Substitutions in a minibinder against a bacterial anti-sigma factor antagonist

The target is a bacterial anti-sigma factor antagonist.

Target sequence: MKESKAMEITMTRENERVHIKIMGDIDETGAEDLKRCFLGLDTIAIKEAVLDFKMVHYIGSAGIGKLLLLYKDLAIHGGKITIEHVSKQVYDMLKVVKLDSIFNIKQA

Starting binder sequence: MTAEERRLERQLALAAEVFRGVVGDDLAEFRRVMREVRRLRRAGRSTAEQIAVLQIAVHAYYREDAADRRLGRPRRNR

Modelled complex:
Amino acid sequence: MKESKAMEITMTRENERVHIKIMGDIDETGAEDLKRCFLGLDTIAIKEAVLDFKMVHYIGSAGIGKLLLLYKDLAIHGGKITIEHVSKQVYDMLKVVKLDSIFNIKQA
Amino acid sequence: MTAEERRLERQLALAAEVFRGVVGDDLAEFRRVMREVRRLRRAGRSTAEQIAVLQIAVHAYYREDAADRRLGRPRRNR
Repeated sequence: MKESKAMEITMTRENERVHIKIMGDIDETGAEDLKRCFLGLDTIAIKEAVLDFKMVHYIGSAGIGKLLLLYKDLAIHGGKITIEHVSKQVYDMLKVVKLDSIFNIKQA
Repeated sequence: MTAEERRLERQLALAAEVFRGVVGDDLAEFRRVMREVRRLRRAGRSTAEQIAVLQIAVHAYYREDAADRRLGRPRRNR
């Protein structure tokens, strides 16, 4: 049985921008937590979601799928995603399928 | 197998994993694309060409969802 601490998510909304700090790895459980967090967002009103990946050392395929769900929901109303402090390992994963072309990625 | 070939095989596996997450419950689409990847492999086509199939599939898939929303059609969500 896995005894890992749950990934933590904190959000701060400033007008049409939301800052989302993710603390922990995005495994299968973390992806479901991300989904719940994203479902709570008012995607009609948000023009930019800034995801802080400073504490994210791993993201699985389920997590990438949830990022794409958020992207599609925001893009319907012209919103965009910025991902900050992306590690080399996470960046390489996104780049392998050229998702760096749709996310605004900032490395530390 | 050379070090570069091992790296490209890891990238192919990673690309397939990402696409699996992208399509979610749409397993038919996943199997269709993976059948094309396997066809290229059996034909001796490079690992880079196999990866490109997956890259194209990822980008085509999310664009189709956007088009479906503009037309008012039901979306395939997870």

All structures and changes in binding described here are computational predictions, not measurements.

Q: Binder Q11, in helix 1, rests against target V96, and binder V58, in helix 3, against target V97. What comes of Q to R at position 11 together with V to I at position 58?

A: Predicted binding is reduced, so the starting design remains the template. The candidate cannot be placed reliably on the target, and neither substitution can be blamed alone.

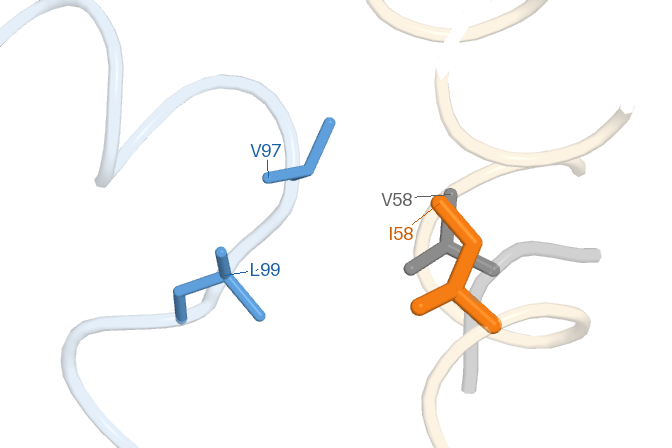
V to I at position 58, with the old side chain in gray, the new one in orange, and target V97 and L99 in blue. In every panel, a dashed line is a polar contact in that particular model; the discussion ignores those that don't recur across predictions.

Q: What about I to N at position 51, where the binder's helix 3 only grazes target V96?

A: This is predicted to be very damaging, and no dependable binding arrangement emerges. So light a contact hardly explains the loss. Isoleucine may support the binder's own packing in a way polar asparagine cannot.

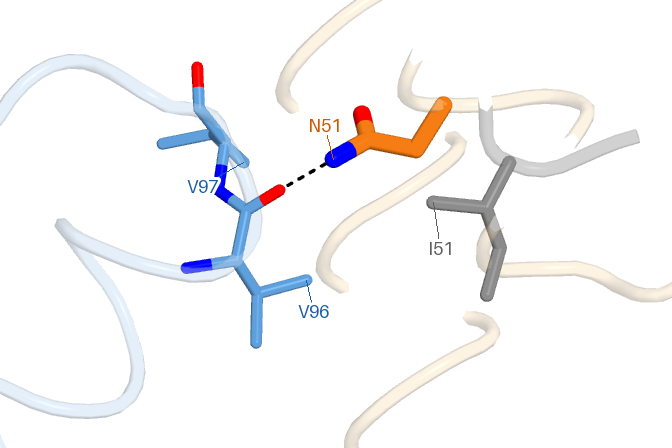
I to N at position 51, near target V96 and V97.

Q: Binder L14, in helix 1, lies against target M93 and V96. How does L to G at position 14 fare?

A: The modelled interface deteriorates, and the binder's placement becomes uncertain. Glycine has no side chain to cover these nonpolar residues and also tends to loosen helices, either of which could contribute.

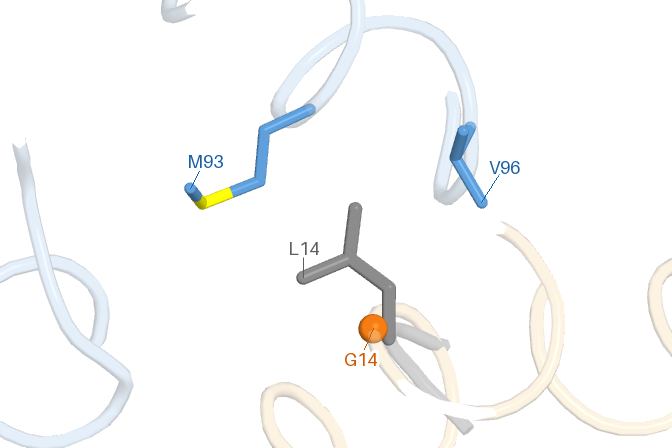
L to G at position 14, with target M93 and V96.

Q: The binder ends in a loop whose R78 touches target L69. What does R to I at position 78 do?

A: It is predicted to be harmless, but brings no gain and is not kept. The isoleucine has no lasting contact with the target, suggesting that the original contact matters little.

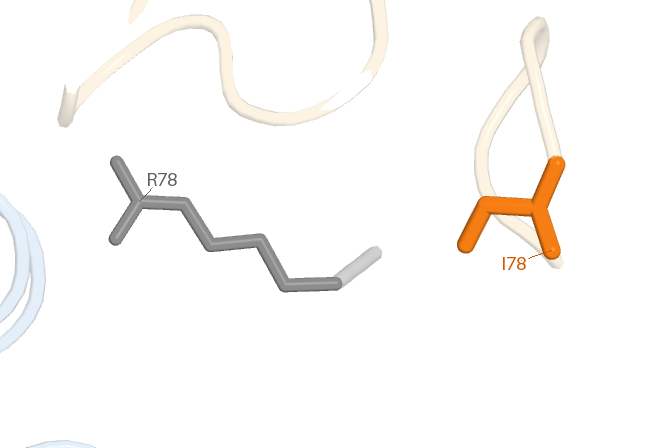
R to I at position 78, with the old binder laid onto the new pose and no target residue close enough to draw.

Q: Binder G21, in helix 1, brushes target S61 and G65. What follows from G to A at position 21?

A: The predicted effect is negative, with no trustworthy model of the complex. The binder may pass so close to the target here that even a methyl group is awkward.

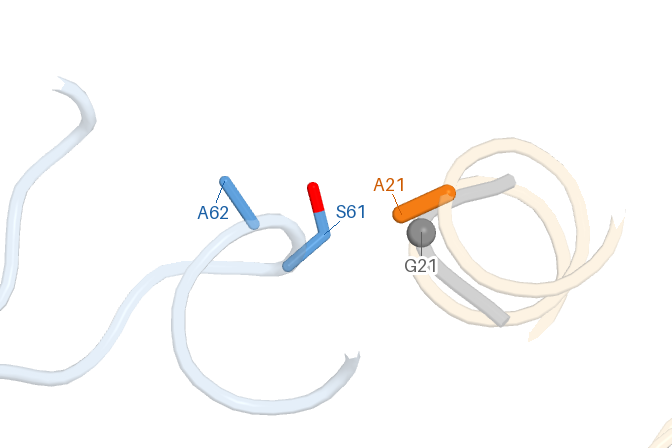
G to A at position 21, beside target S61 and A62.

Q: Binder R69, in helix 3, has no consistent partner on the target. What happens with R to K at position 69?

A: Predicted binding is improved, and this candidate becomes the template. Lysine keeps the positive charge and likewise finds no regular partner, so the contacts do not explain the gain.

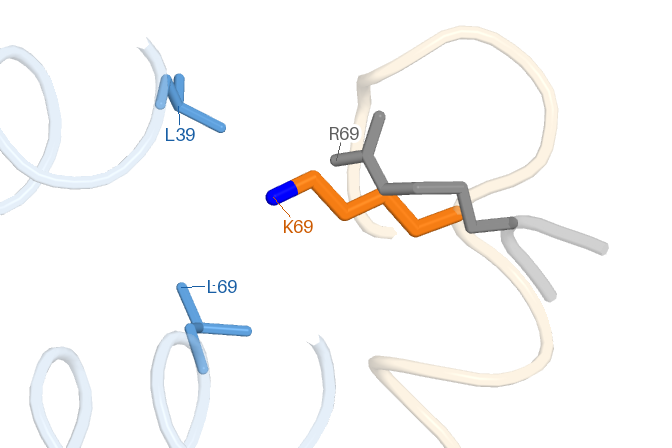
R to K at position 69, with the old binder laid onto the new pose and target L39 and L69 shown.

Q: Binder V18, in helix 1, nestles against target M93 and V97. What is the effect of V to Y at position 18?

A: The modelled interface deteriorates sharply, leaving no convincing bound position. A bulky ring with a polar tip probably cannot fit the nonpolar space that valine occupies.

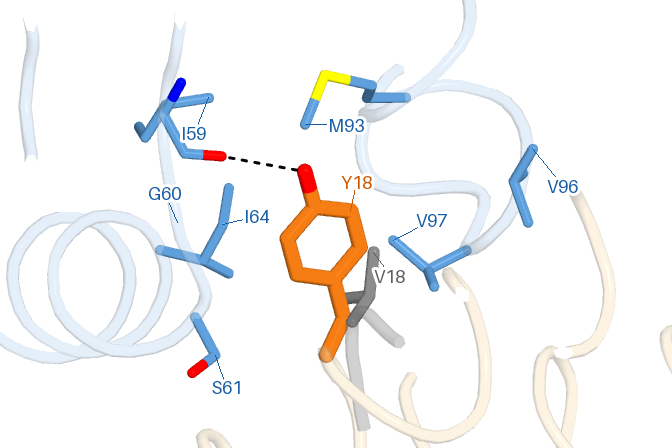
V to Y at position 18, among target residues including S61, I64, M93 and V97.

Q: In helix 3, binder V58 touches target V97, while binder A66 makes no sustained contact. How does V to I at position 58 fare alongside A to I at position 66?

A: The pair is predicted to be advantageous, and both enter the template. Binder I58 stays on target V97, while binder I66 reaches target Y71, K72, A75 and I76. In helix 1, binder L14 gains target S61 and I64, binder E17 forms a hydrogen bond to target S61, and binder A15 leaves target V96. The wider nonpolar coverage plausibly helps, although neither substitution is tested alone.

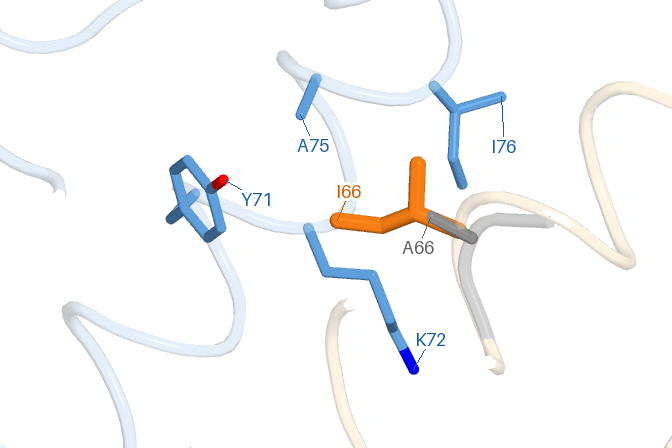
A to I at position 66, with the old binder laid onto the new pose beside target Y71, K72, A75 and I76.

Q: Binder E17 hydrogen-bonds to target S61. Binder Q55, in helix 3, hydrogen-bonds to the backbone of target V96 and leans on target K98. What comes of E to N at position 17 with Q to L at position 55?

A: The predicted effect is strongly negative, and the new contacts cannot be assigned with confidence. Leucine's side chain cannot hydrogen-bond, and the shorter asparagine may not reach its partner, but their contributions cannot be separated.

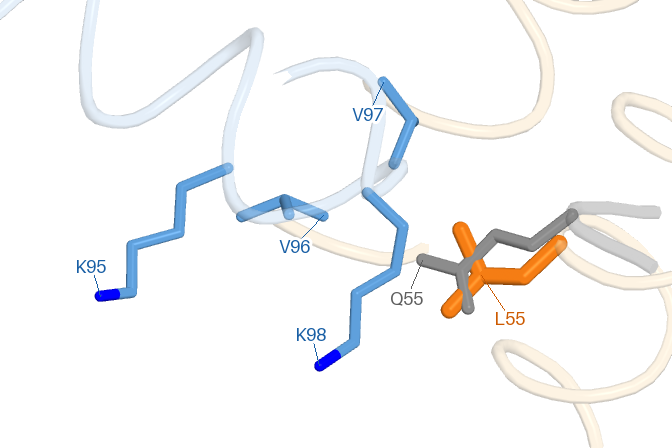
Q to L at position 55, with target K95, V96, V97 and K98.

Q: Binder L14 now meets target S61, I64 and V96. Binder R70, in helix 3, hydrogen-bonds to the backbone of target A75 and touches target I76. What about L to Q at position 14 with R to E at position 70?

A: Predicted binding is greatly reduced. Binder Q14 touches only target M93, and binder E70 just skims target A75. Binder Y62 gains target Y71 and I102, while binder H59 loses target I102. Both substitutions could hurt, since glutamine is a polar replacement on a largely nonpolar patch and glutamate cannot donate arginine's hydrogen bond.

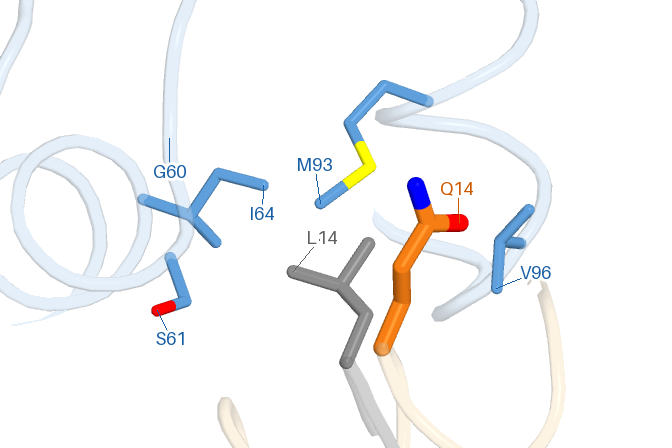
L to Q at position 14, with target G60, S61, I64, M93 and V96.

Q: Binder H59, in helix 3, hydrogen-bonds to the backbone of target V97 and K98 and sits against target K98 and I102. What does H to S at position 59 do?

A: It is predicted to be tolerated, and the template stays as it is. Serine scarcely reaches target K98, and the binder shifts. Binder Y62 now hydrogen-bonds to the backbone of target V97 and touches target K98, binder L14 trades target V96 for V97, and binder I66 loses target K72 and A75. The new contacts may offset the lost ones.

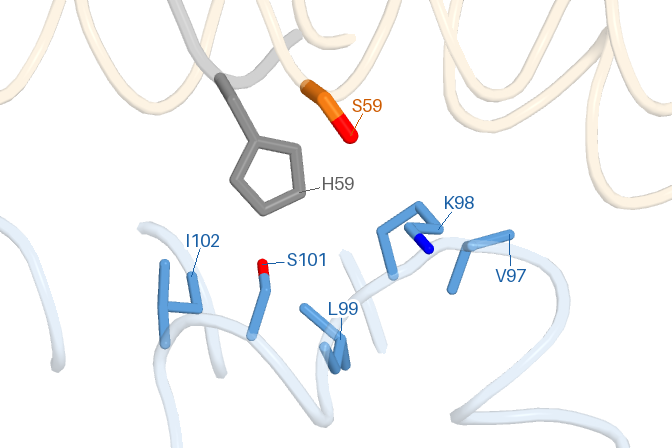
H to S at position 59, with target V97, K98, L99, S101 and I102.

Q: Binder I58 rests on target V97. What follows from I to F at position 58?

A: The substitution is predicted to be very harmful, and the binder finds no well-defined placement. A site that accommodates valine or isoleucine probably lacks room for a rigid aromatic ring.

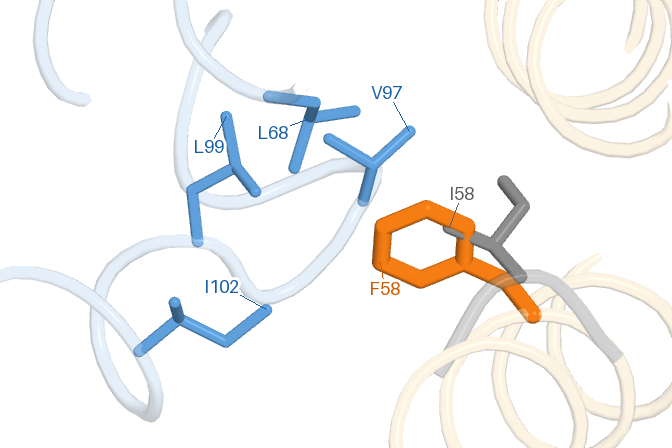
I to F at position 58, with target L68, V97, L99 and I102.

Q: In the template, binder Y62 in helix 3 lies against target L68. How does Y to L at position 62 fare?

A: The modelled interface improves, and the leucine is carried forward. It touches the same target L68, so the contacts alone give no explanation. A smaller, wholly nonpolar side chain may simply fit there more comfortably.

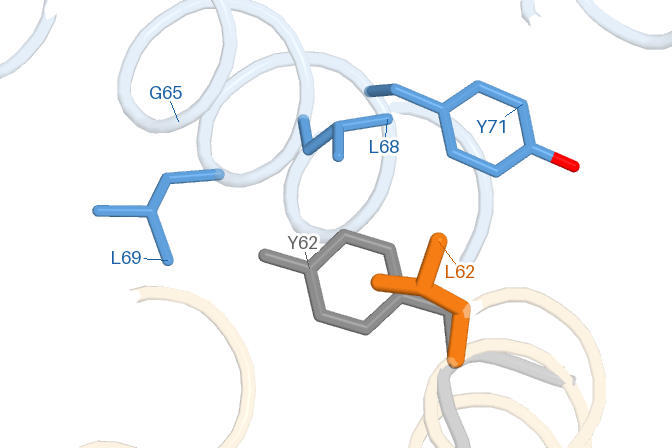
Y to L at position 62, with target G65, L68, L69 and Y71.

Q: Binder V18 now contacts target S61, I64 and V97. What happens with V to N at position 18?

A: Predicted binding is severely reduced, with no reliable structure for the complex. Asparagine is close to valine in size, so the likely problem is burying a polar amide against nonpolar residues. Together with the tyrosine candidate, this suggests that both size and polarity matter here.

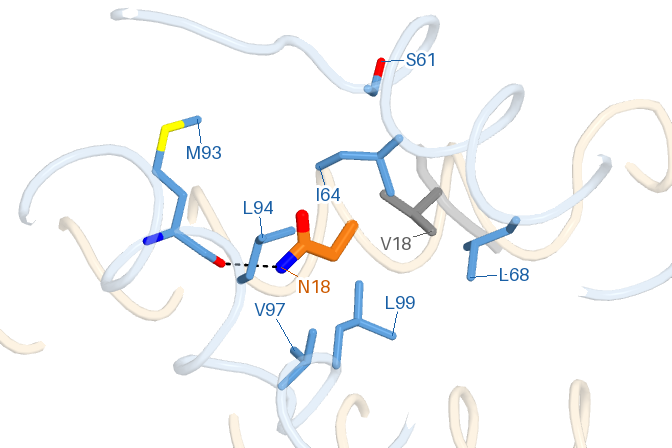
V to N at position 18, among target residues including S61, I64, M93 and V97.

Q: Binder L14 spans target S61, I64, M93 and V96. What is the effect of L to N at position 14?

A: It is predicted to be damaging. Asparagine retains only target M93, although binder Q55 picks up target V97. As with glycine and glutamine, the replacement probably offers too little nonpolar surface to cover this patch.

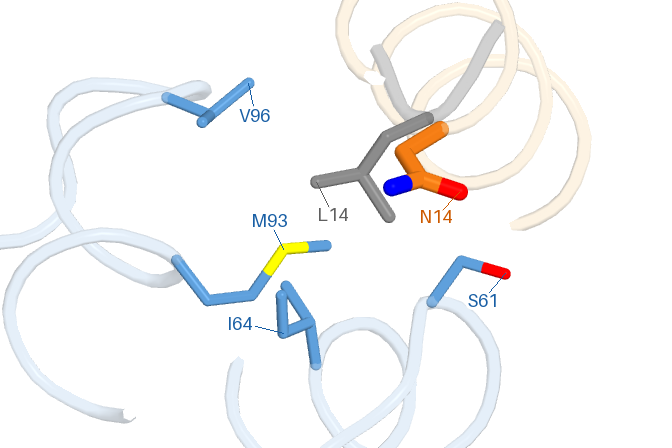
L to N at position 14, with target S61, I64, M93 and V96.

Q: Binder E17 hydrogen-bonds to target S61, while binder K69 now touches target I76 and lies near the similarly charged target K72. What comes of E to K at position 17 with K to R at position 69?

A: Predicted binding is essentially unchanged, and neither substitution is kept. Binder K17 touches target S61 without the hydrogen bond. Binder R69 stays on target I76 and forms a salt bridge with target D73. A loss and a gain may cancel, or both may be minor.

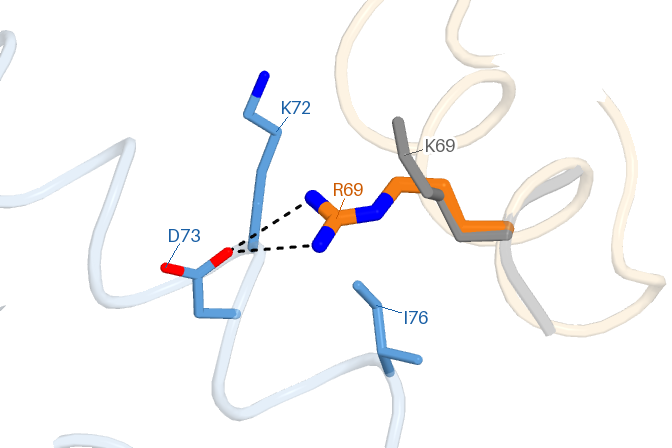
K to R at position 69, with target K72, D73 and I76.

Q: What about L to F at position 14, where the binder's leucine covers target S61, I64, M93 and V96?

A: The predicted effect is neutral, so the template keeps leucine. Phenylalanine holds the same partners and adds target G60. Binder Q55 gains target V97, while binder E17 packs less closely on target S61. This position appears to need a sizeable nonpolar side chain, with some freedom of shape.

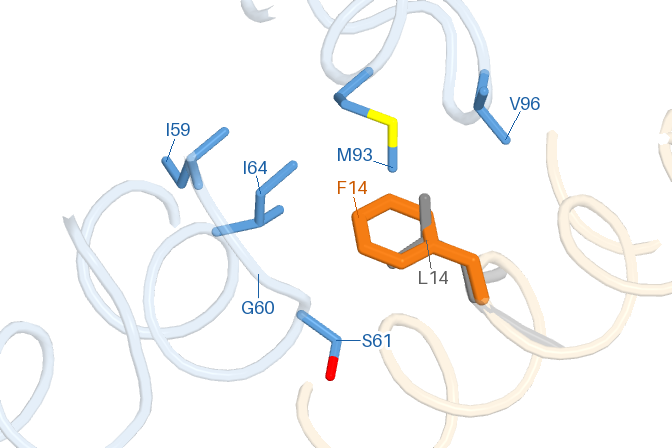
L to F at position 14, among target residues including G60, S61, I64, M93 and V96.

Q: Binder Q55 hydrogen-bonds to the backbone of target V96 and touches target K98. What does Q to I at position 55 do?

A: It is predicted to be tolerated, and is not carried forward. Isoleucine gives up the hydrogen bond and lies against target V97 and K98, while binder I58 loses target V97. Nonpolar contact seems able to replace that bond, so its loss alone is unlikely to explain the earlier candidate with binder N17 and L55.

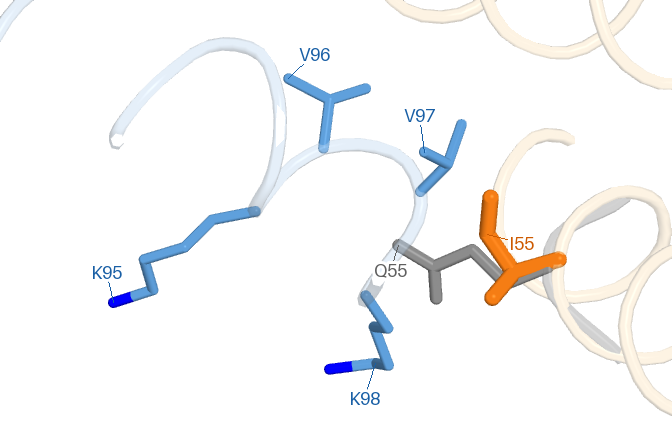
Q to I at position 55, with target K95, V96, V97 and K98.

The best design overall carries V to I at position 58, Y to L at position 62, A to I at position 66 and R to K at position 69, all in helix 3. Its predicted binding is greatly improved over the start, and its interface is modelled with confidence.

Final binder sequence: MTAEERRLERQLALAAEVFRGVVGDDLAEFRRVMREVRRLRRAGRSTAEQIAVLQIAIHAYLREDIADKRLGRPRRNR

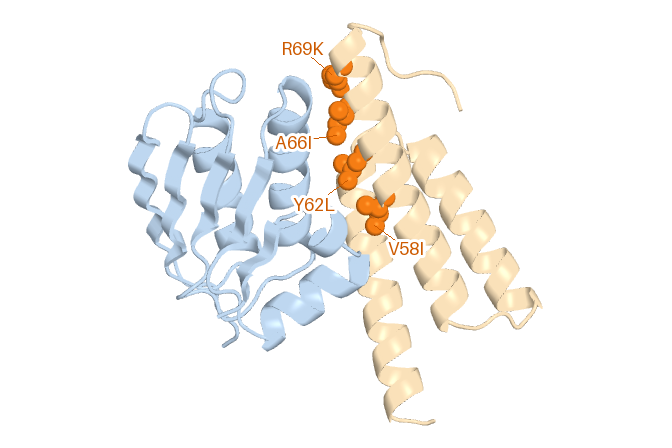
The whole final complex, with the target in pale blue, the binder in pale orange and the side chains that differ from the start as orange spheres.

The predictions favor a binder that covers target I64, L68, M93, V96 and V97 with nonpolar side chains of the appropriate size. On binder helix 1, that means leucine or phenylalanine at position 14 and a compact valine at 18, with glycine preferred to alanine at nearby position 21. On helix 3, it means keeping isoleucine at 51 and placing leucine at 62. Isoleucines at 58 and 66 are favored as a pair, the latter extending the interface to target Y71, K72, A75 and I76.

Polar contacts surround this core in the best model. Binder E17 hydrogen-bonds to target S61, binder Q55, H59 and R70 hydrogen-bond to the target backbone, and binder D65 forms a salt bridge with target K72. Some of these are negotiable, since binder position 55 accepts isoleucine and 59 accepts serine. Lysine is favored at 69 for no clear structural reason, and positions 17, 65 and 70 are not tested individually.

The predictions disfavor glycine or polar amides at binder position 14, asparagine at 18 or 51, and aromatic bulk at 18 or 58. They also weigh against combining asparagine at 17 with leucine at 55, glutamine at 14 with glutamate at 70, or arginine at 11 with isoleucine at 58.